The target was a DUF86 domain-containing protein from unclassified Planctomycetota.

Target sequence: MVNQEIITRLFSLLNQYLSELKAEQQITWDDFSKGVKFKRYIERTLQMAIEVCFDAGNHIISDEGWPEAKTNREIFVRLSEKRVISASLLEDLLQMSSFRNRVVHDYADINPEVVFGILRNHLKDFESYISEILKWIESQN

Starting nanobody (VHH), numbered sequentially along the chain: QVQLQESGGGLVQAGGSLRLSCAASGSTSSYIFMTWYRQAPGKQREWVATMMVLVEDTYASSVEGRFTLSRDNAKNTVYLQMNSLKPEDTAVYYCNLGDSDDDYWGQGTQVTVSS

This is the structural model for those sequences.
Amino acid sequence: MVNQEIITRLFSLLNQYLSELKAEQQITWDDFSKGVKFKRYIERTLQMAIEVCFDAGNHIISDEGWPEAKTNREIFVRLSEKRVISASLLEDLLQMSSFRNRVVHDYADINPEVVFGILRNHLKDFESYISEILKWIESQN
Amino acid sequence: QVQLQESGGGLVQAGGSLRLSCAASGSTSSYIFMTWYRQAPGKQREWVATMMVLVEDTYASSVEGRFTLSRDNAKNTVYLQMNSLKPEDTAVYYCNLGDSDDDYWGQGTQVTVSS
């Protein structure tokens, strides 16, 4: 049975990161592309949001007694296999996992247009993750 | 298949208050997020506030302390109480379900704050 106290704490943290990102969504491309510091801030904040998603997924897998995910990608695959999240959300989250892996590699430099695109168009993926998980938890009553 | 209806906008003097409503219909009994955005003429849409079940509401820094979210679950309605209004709050206010690929939006409600 999922520990709702832990999930609520993780989703509160995720929502805090989302608020920080949403506050920056109105930035223009011209302003975004002027310097590397802002790009790094957005990259790091996105990384932390994605890692909270990994943590929440791992807690669900553990509390349900499902087989341990061996990789971060497998966390999302396992949740989709168990119908915790939809197949369409899985596709989006796998792309986010790939983005996070690129952020953590020391010698990879991410195209600023990719970071800008995620900021403008893909914060909803995190909201869908929260919403689908909370709906699934409610259905387990 | 979700429909959103905003209301409560209007003209108010600086320092005044308004309460916006966002009513949802359709299969809405389990909606998790209700988000307010606003768009002033000639500007890009900006985030204002998010209500999420089970956790604290969040607000843009420009409105924190002045705006307050509340919900009436029986009516599937979220409210945005706007106090201490400023001319820079003048915008069309939109509510949104931010957890769907097919974003559901109302037509918006105009808020005009005169100095």

All structures and outcomes here are computed predictions of the interface, and none was checked by experiment.

The first step was T58Y, in the binder's CDR2, where Thr58 lay against the target's Ser19 and hydrogen-bonded to it. The modelled interface deteriorated sharply, and the starting sequence remained the working design. The variant could not be placed reliably on the target, perhaps because an aromatic ring needed more room than this spot against a helix allowed.

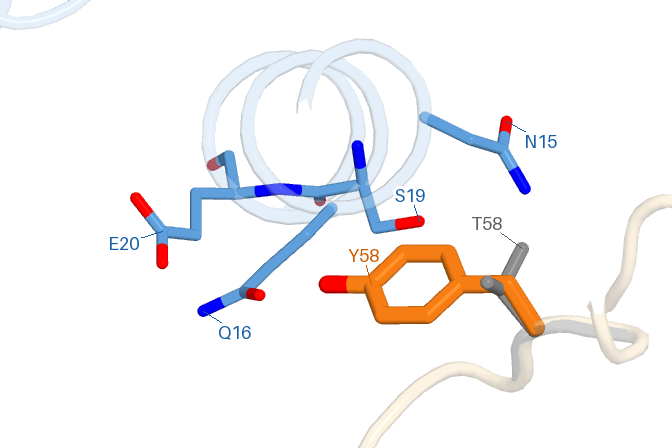
T58Y laid onto the earlier pose, with the old side chain gray, the new one orange, and target residues Asn15, Gln16, Ser19 and Glu20 blue. Here and below, any dashes link polar atoms that lie close in one sampled model; the description keeps to bonds found in a majority of the models.

T35S altered a CDR1 threonine that only grazed the target's Lys22. The change was predicted to be harmful and was dropped. No dependable binding pose emerged. So faint a contact hardly explained the result, though the lost methyl group may have supported the nanobody's own packing.

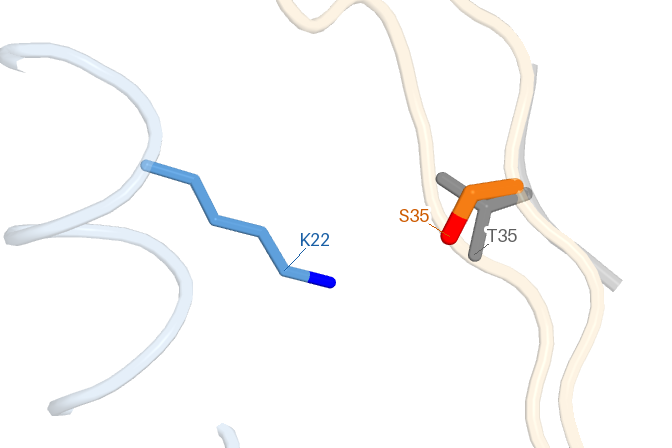
T35S beside the target's Lys22.

Next came M52I in CDR2, where methionine rested on the target's Phe11, Asn15 and Ile130. The modelled interface improved, and the variant became the working design. Ile52 kept the contacts with Asn15 and Ile130, while the binder's Val55 took over Phe11. The target's Asn15 gained hydrogen bonds from the binder's Glu56 backbone and from Thr58, which gave up its bond to Ser19. A shorter, stiffer hydrophobic side chain probably let the loop settle differently against the helix.

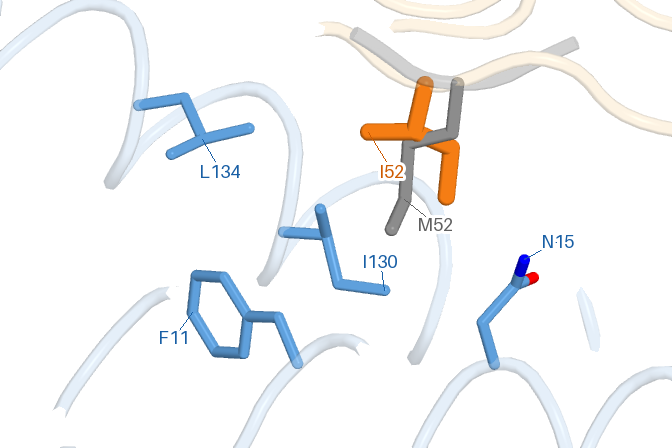
M52I among the target's Phe11, Asn15, Ile130 and Leu134.

F33V/G98I combined changes in CDR1 and CDR3. Phe33 had touched the target's Glu127 and Ile130, whereas Gly98 had no lasting contact. The pair was predicted to be beneficial and was carried forward. Val33 met the target's Glu127 and Ser131, and Ile98 met Glu127 and Ser128. In CDR3, the Ser100 backbone bonded to the target's Ser128, and Asp101 bonded to its Ser88 while approaching its Glu132. The binder's Thr58 lost the bond to Asn15. Shifting bulk between the loops may have drawn CDR3 in, but neither change could be credited alone.

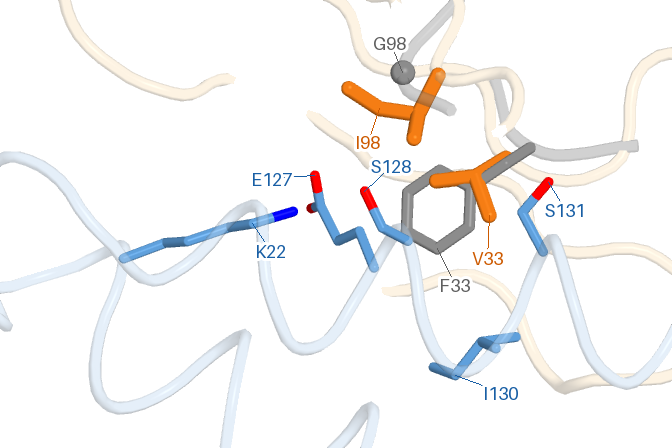
F33V/G98I with the target's Lys22, Glu127, Ser128, Ile130 and Ser131.

T50P replaced the CDR2 threonine that hydrogen-bonded to the target's Lys22. It was predicted to be strongly deleterious and was set aside. The model found no convincing arrangement for the complex. Proline lacks the hydroxyl that could accept a bond from lysine, and it may also have distorted the strand.

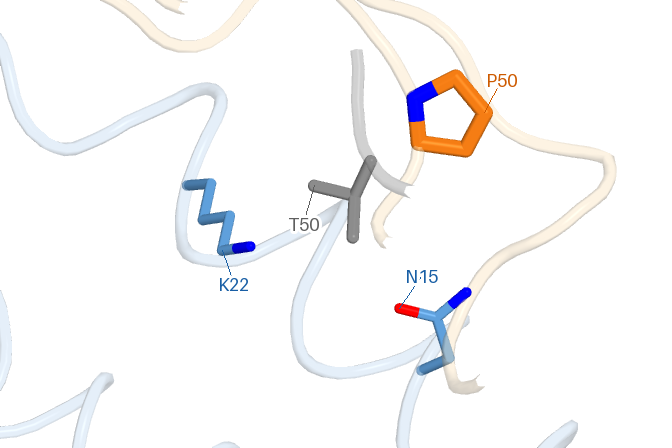
T50P laid onto the earlier pose, near the target's Asn15 and Lys22.

T58L revisited the binder's Thr58, which by then leaned on the target's Asn15 and Ser19 without a hydrogen bond. The modelled interface deteriorated badly, so threonine stayed. As with tyrosine, the pose was uncertain. With no bond to the target left to lose, excess bulk seemed the likelier common cause.

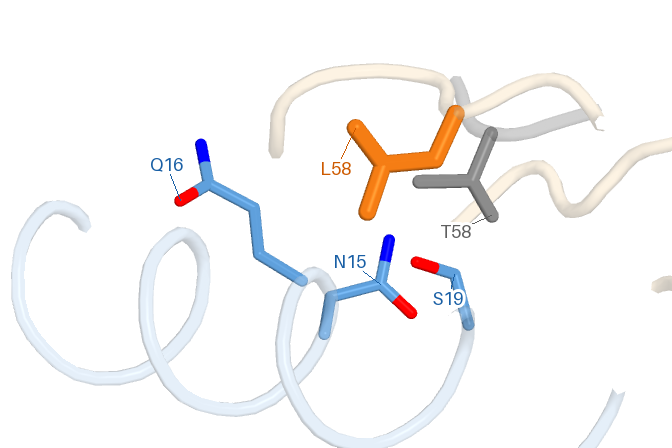
T58L beside the target's Asn15, Gln16 and Ser19.

In CDR1, S30D changed a serine that just brushed the target's Glu138. This step was predicted to be very harmful and was discarded. The binder had no well-defined placement afterward. Repulsion between the new carboxylate and Glu138 was a plausible cause, although the marginal original contact offered little evidence.

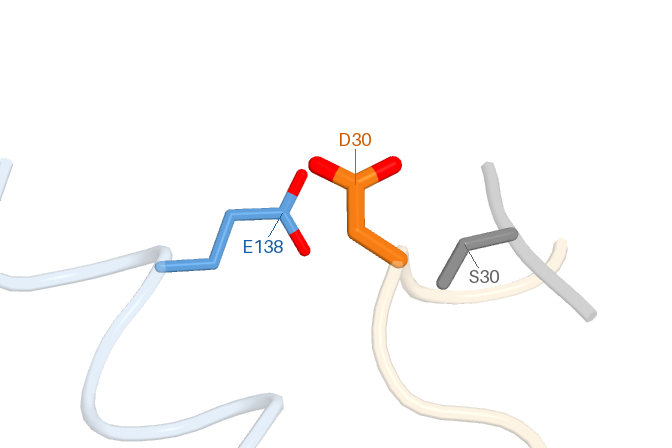
S30D laid onto the earlier pose, near the target's Glu138.

T50I put a different residue in place of the binder's Thr50, still the hydrogen-bond partner of the target's Lys22. A large deterioration of the modelled interface followed, and Thr50 was retained. No trustworthy pose was found. Isoleucine keeps threonine's branching but, like proline, has no hydroxyl, which suggested that the small polar group mattered.

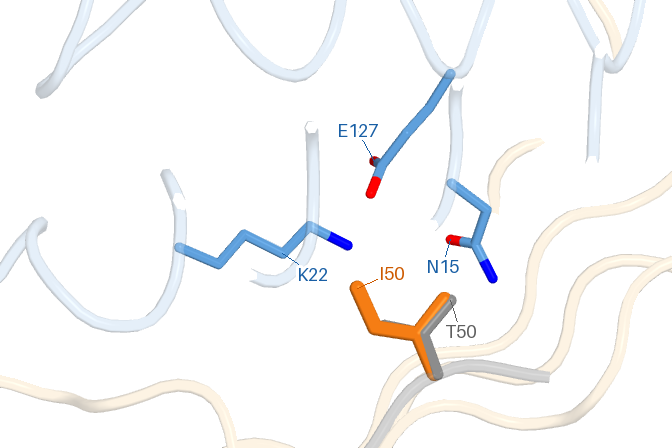
T50I laid onto the earlier pose, with the target's Asn15, Lys22 and Glu127.

D101R reversed a charge in CDR3, where Asp101 bonded to the target's Ser88 and sat close to its similarly charged Glu132. The change was predicted to be helpful and joined the working design. Arg101 lay against the target's Leu89 and formed salt bridges with Asp92 and Asp125. The binder's Asp103 also paired with the target's Lys124, and its Ser100 backbone bonded to Ser131, although Ile98 left Ser128. A long, positive side chain probably suited this acidic patch by turning repulsion into attraction.

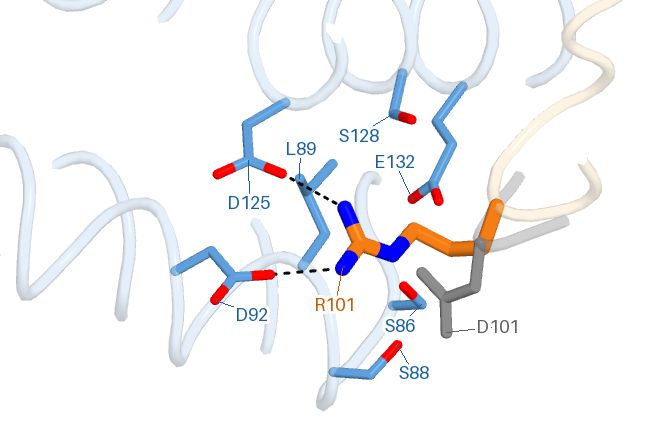
D101R among the target's Ser88, Leu89, Asp92, Asp125 and Glu132.

I32Y enlarged a CDR1 residue that at this stage only skimmed the target's Ser131. The modelled interface deteriorated severely, and the change was not kept. The variant could not be positioned with confidence. The old contact did not account for this, though the ring may have disturbed the loop's shape.

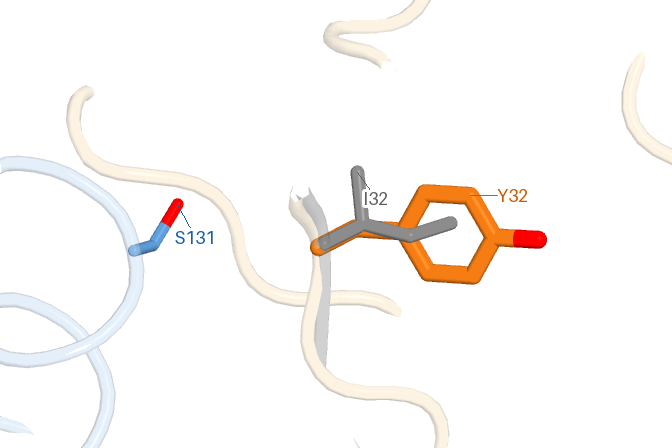
I32Y laid onto the earlier pose, beside the target's Ser131.

I32Y/S100V coupled the same change with one in CDR3. While Ile32 scarcely reached the target, Ser100 bonded through its backbone to the target's Ser128 and Ser131, touched Glu132 and hydrogen-bonded to Lys135. The combination was predicted to be highly deleterious and was dropped. It gave no reliable pose. Valine removed a hydroxyl, but since I32Y had already fared so poorly alone, the effect of S100V remained unknown.

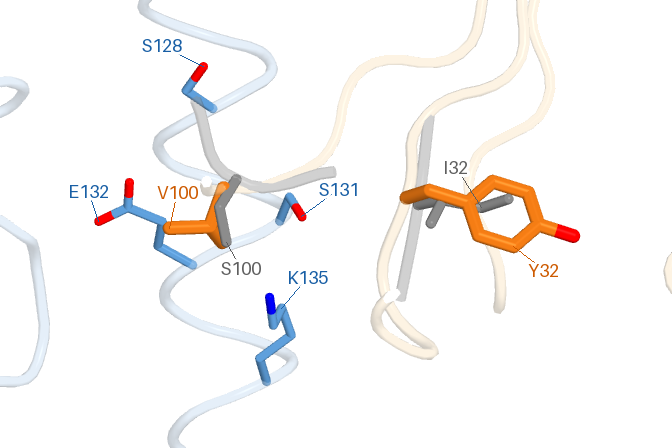
I32Y/S100V laid onto the earlier pose, with the target's Ser128, Ser131, Glu132 and Lys135.

Y31R/T58L spanned CDR1 and CDR2. Tyr31 lay across the target's Leu134, Lys135 and Glu138 and made a backbone hydrogen bond to Ser131, while Thr58 touched Asn15 and Ser19. The prediction was of substantial harm, leaving the working design unchanged. The binding arrangement was unresolved. Arginine may have been a poor substitute for a ring beside Lys135, but T58L alone could have explained the outcome.

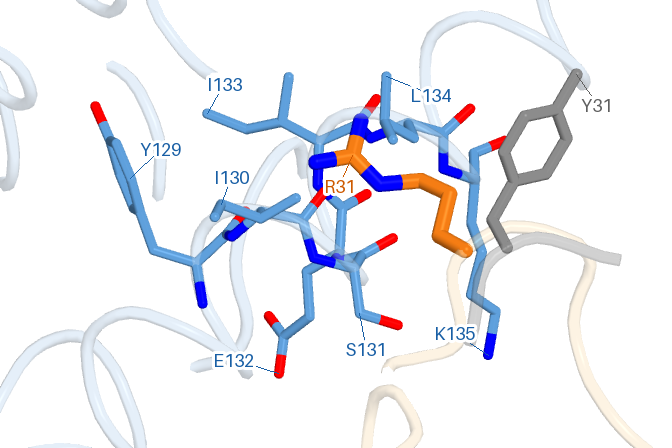
Y31R laid onto the earlier pose, along target residues Tyr129 to Lys135.

I52T introduced a hydroxyl where the binder's Ile52 contacted the target's Asn15 and Ile130. The modelled interface deteriorated greatly, and isoleucine stayed. Thr52 instead touched the target's Thr8 and Ser12. The binder also lost the Glu56 backbone bond to Asn15 and the Asp103 salt bridge to Lys124. A smaller, more polar residue apparently could not hold the position by Ile130, allowing the binder to shift.

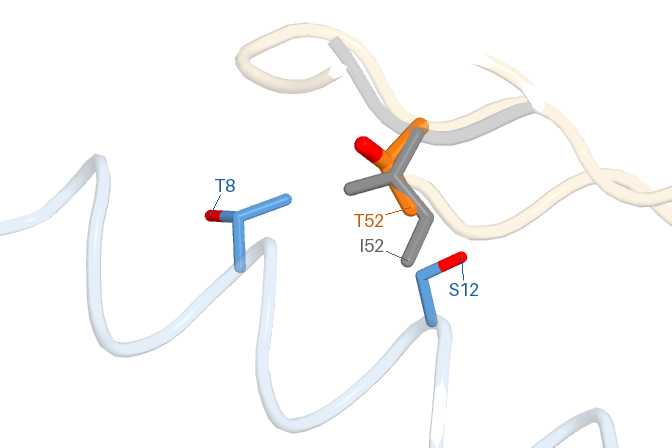
I52T with the old binder laid onto the new pose, near the target's Thr8 and Ser12.

E56P changed a CDR2 glutamate whose contact was a backbone hydrogen bond to the target's Asn15. It was predicted to be beneficial and was adopted. Pro56 preserved that bond, so the contacts did not explain the gain. Proline may have stiffened the loop in a shape that already fitted.

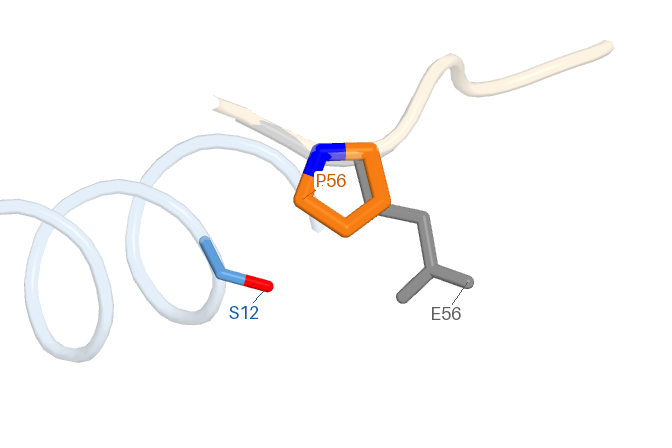
E56P near the target's Ser12.

I52L/S100T altered CDR2 and CDR3 together. Ile52 had rested on the target's Asn15 and Ile130, and Ser100 had engaged its Ser128, Ser131, Glu132 and Lys135. The modelled interface deteriorated markedly, and neither change was kept. Leu52 held the same partners, and Thr100 held all but Lys135. The binder's Asp99 also lost its salt bridge to Lys135 and its Glu46 left the target's Gln26, while Arg101 gained contact with Glu132. Disruption around Lys135 may have been responsible, but leucine's different branching could also have contributed.

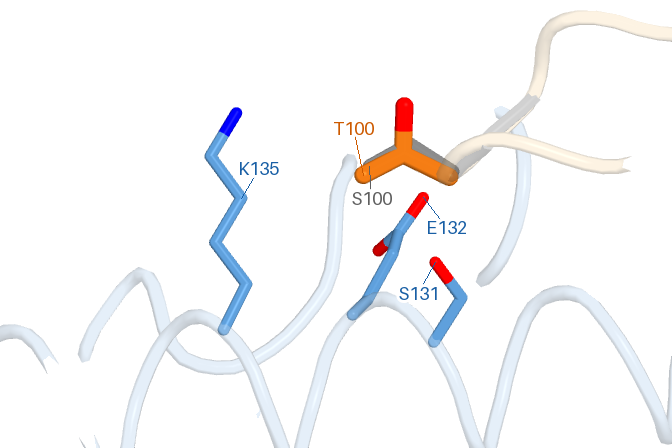
S100T with the target's Ser131, Glu132 and Lys135.

I98W placed an indole ring in CDR3, where Ile98 touched the target's Glu127. The change was predicted to be strongly harmful and was rejected. Trp98 lay against the target's Lys124 and Glu127 and hydrogen-bonded to Ser128 and the Lys124 backbone. The binder's Ser100 gained a bond to Glu132 but lost the one to Lys135, and both it and Tyr31 lost their backbone bonds to the target's Ser131. The large ring probably made its own contacts at the cost of displacing neighbouring loops.

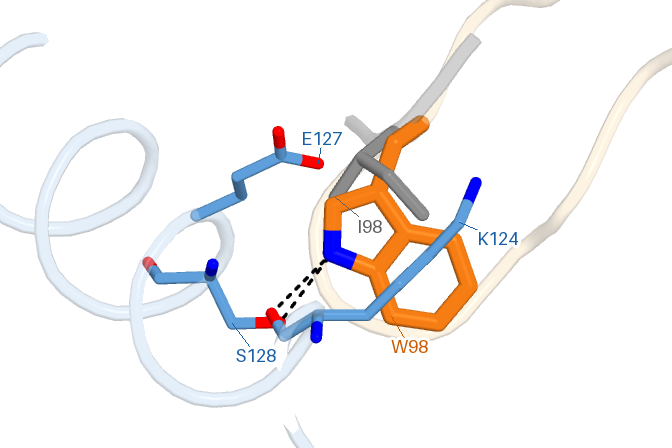
I98W beside the target's Lys124, Glu127 and Ser128.

The best design overall carried F33V/M52I/E56P/G98I/D101R, and its confidently modelled interface was greatly improved over the start.

Final sequence: QVQLQESGGGLVQAGGSLRLSCAASGSTSSYIVMTWYRQAPGKQREWVATMIVLVPDTYASSVEGRFTLSRDNAKNTVYLQMNSLKPEDTAVYYCNLIDSRDDYWGQGTQVTVSS

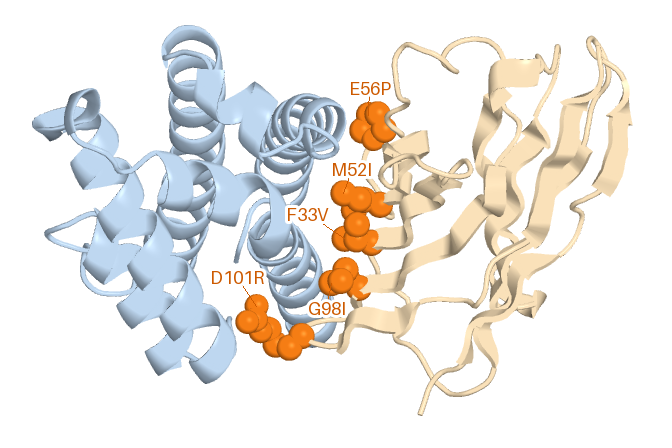
The final complex, with the target pale blue, the binder pale orange and the side chains that differ from the start as orange spheres.

The predictions favored a binder with compact side chains against the target's helices. In CDR2, that meant threonine at 50 for its bond to the target's Lys22, hydrophobic isoleucine at 52 against Asn15 and Ile130, proline at 56 with its backbone bond to Asn15, and a small threonine at 58. The binder's Val55 and framework Trp47 added packing, but were never varied. Its Val33 and Ile98 were favored as a pair beside the target's Glu127.

In CDR3, the models preferred complementary charges: Arg101 toward the target's Asp92 and Asp125, with the unvaried Asp99 and Asp103 facing its Lys135 and Lys124. The binder's Tyr31 and Ser100 held the target's Ser131 through backbone bonds, though neither was changed in isolation. The predictions argued against extra bulk at binder positions 32, 58 and 98, a negative charge at 30, trimming Thr35, a small polar residue at 52, and removing the hydroxyl at 50.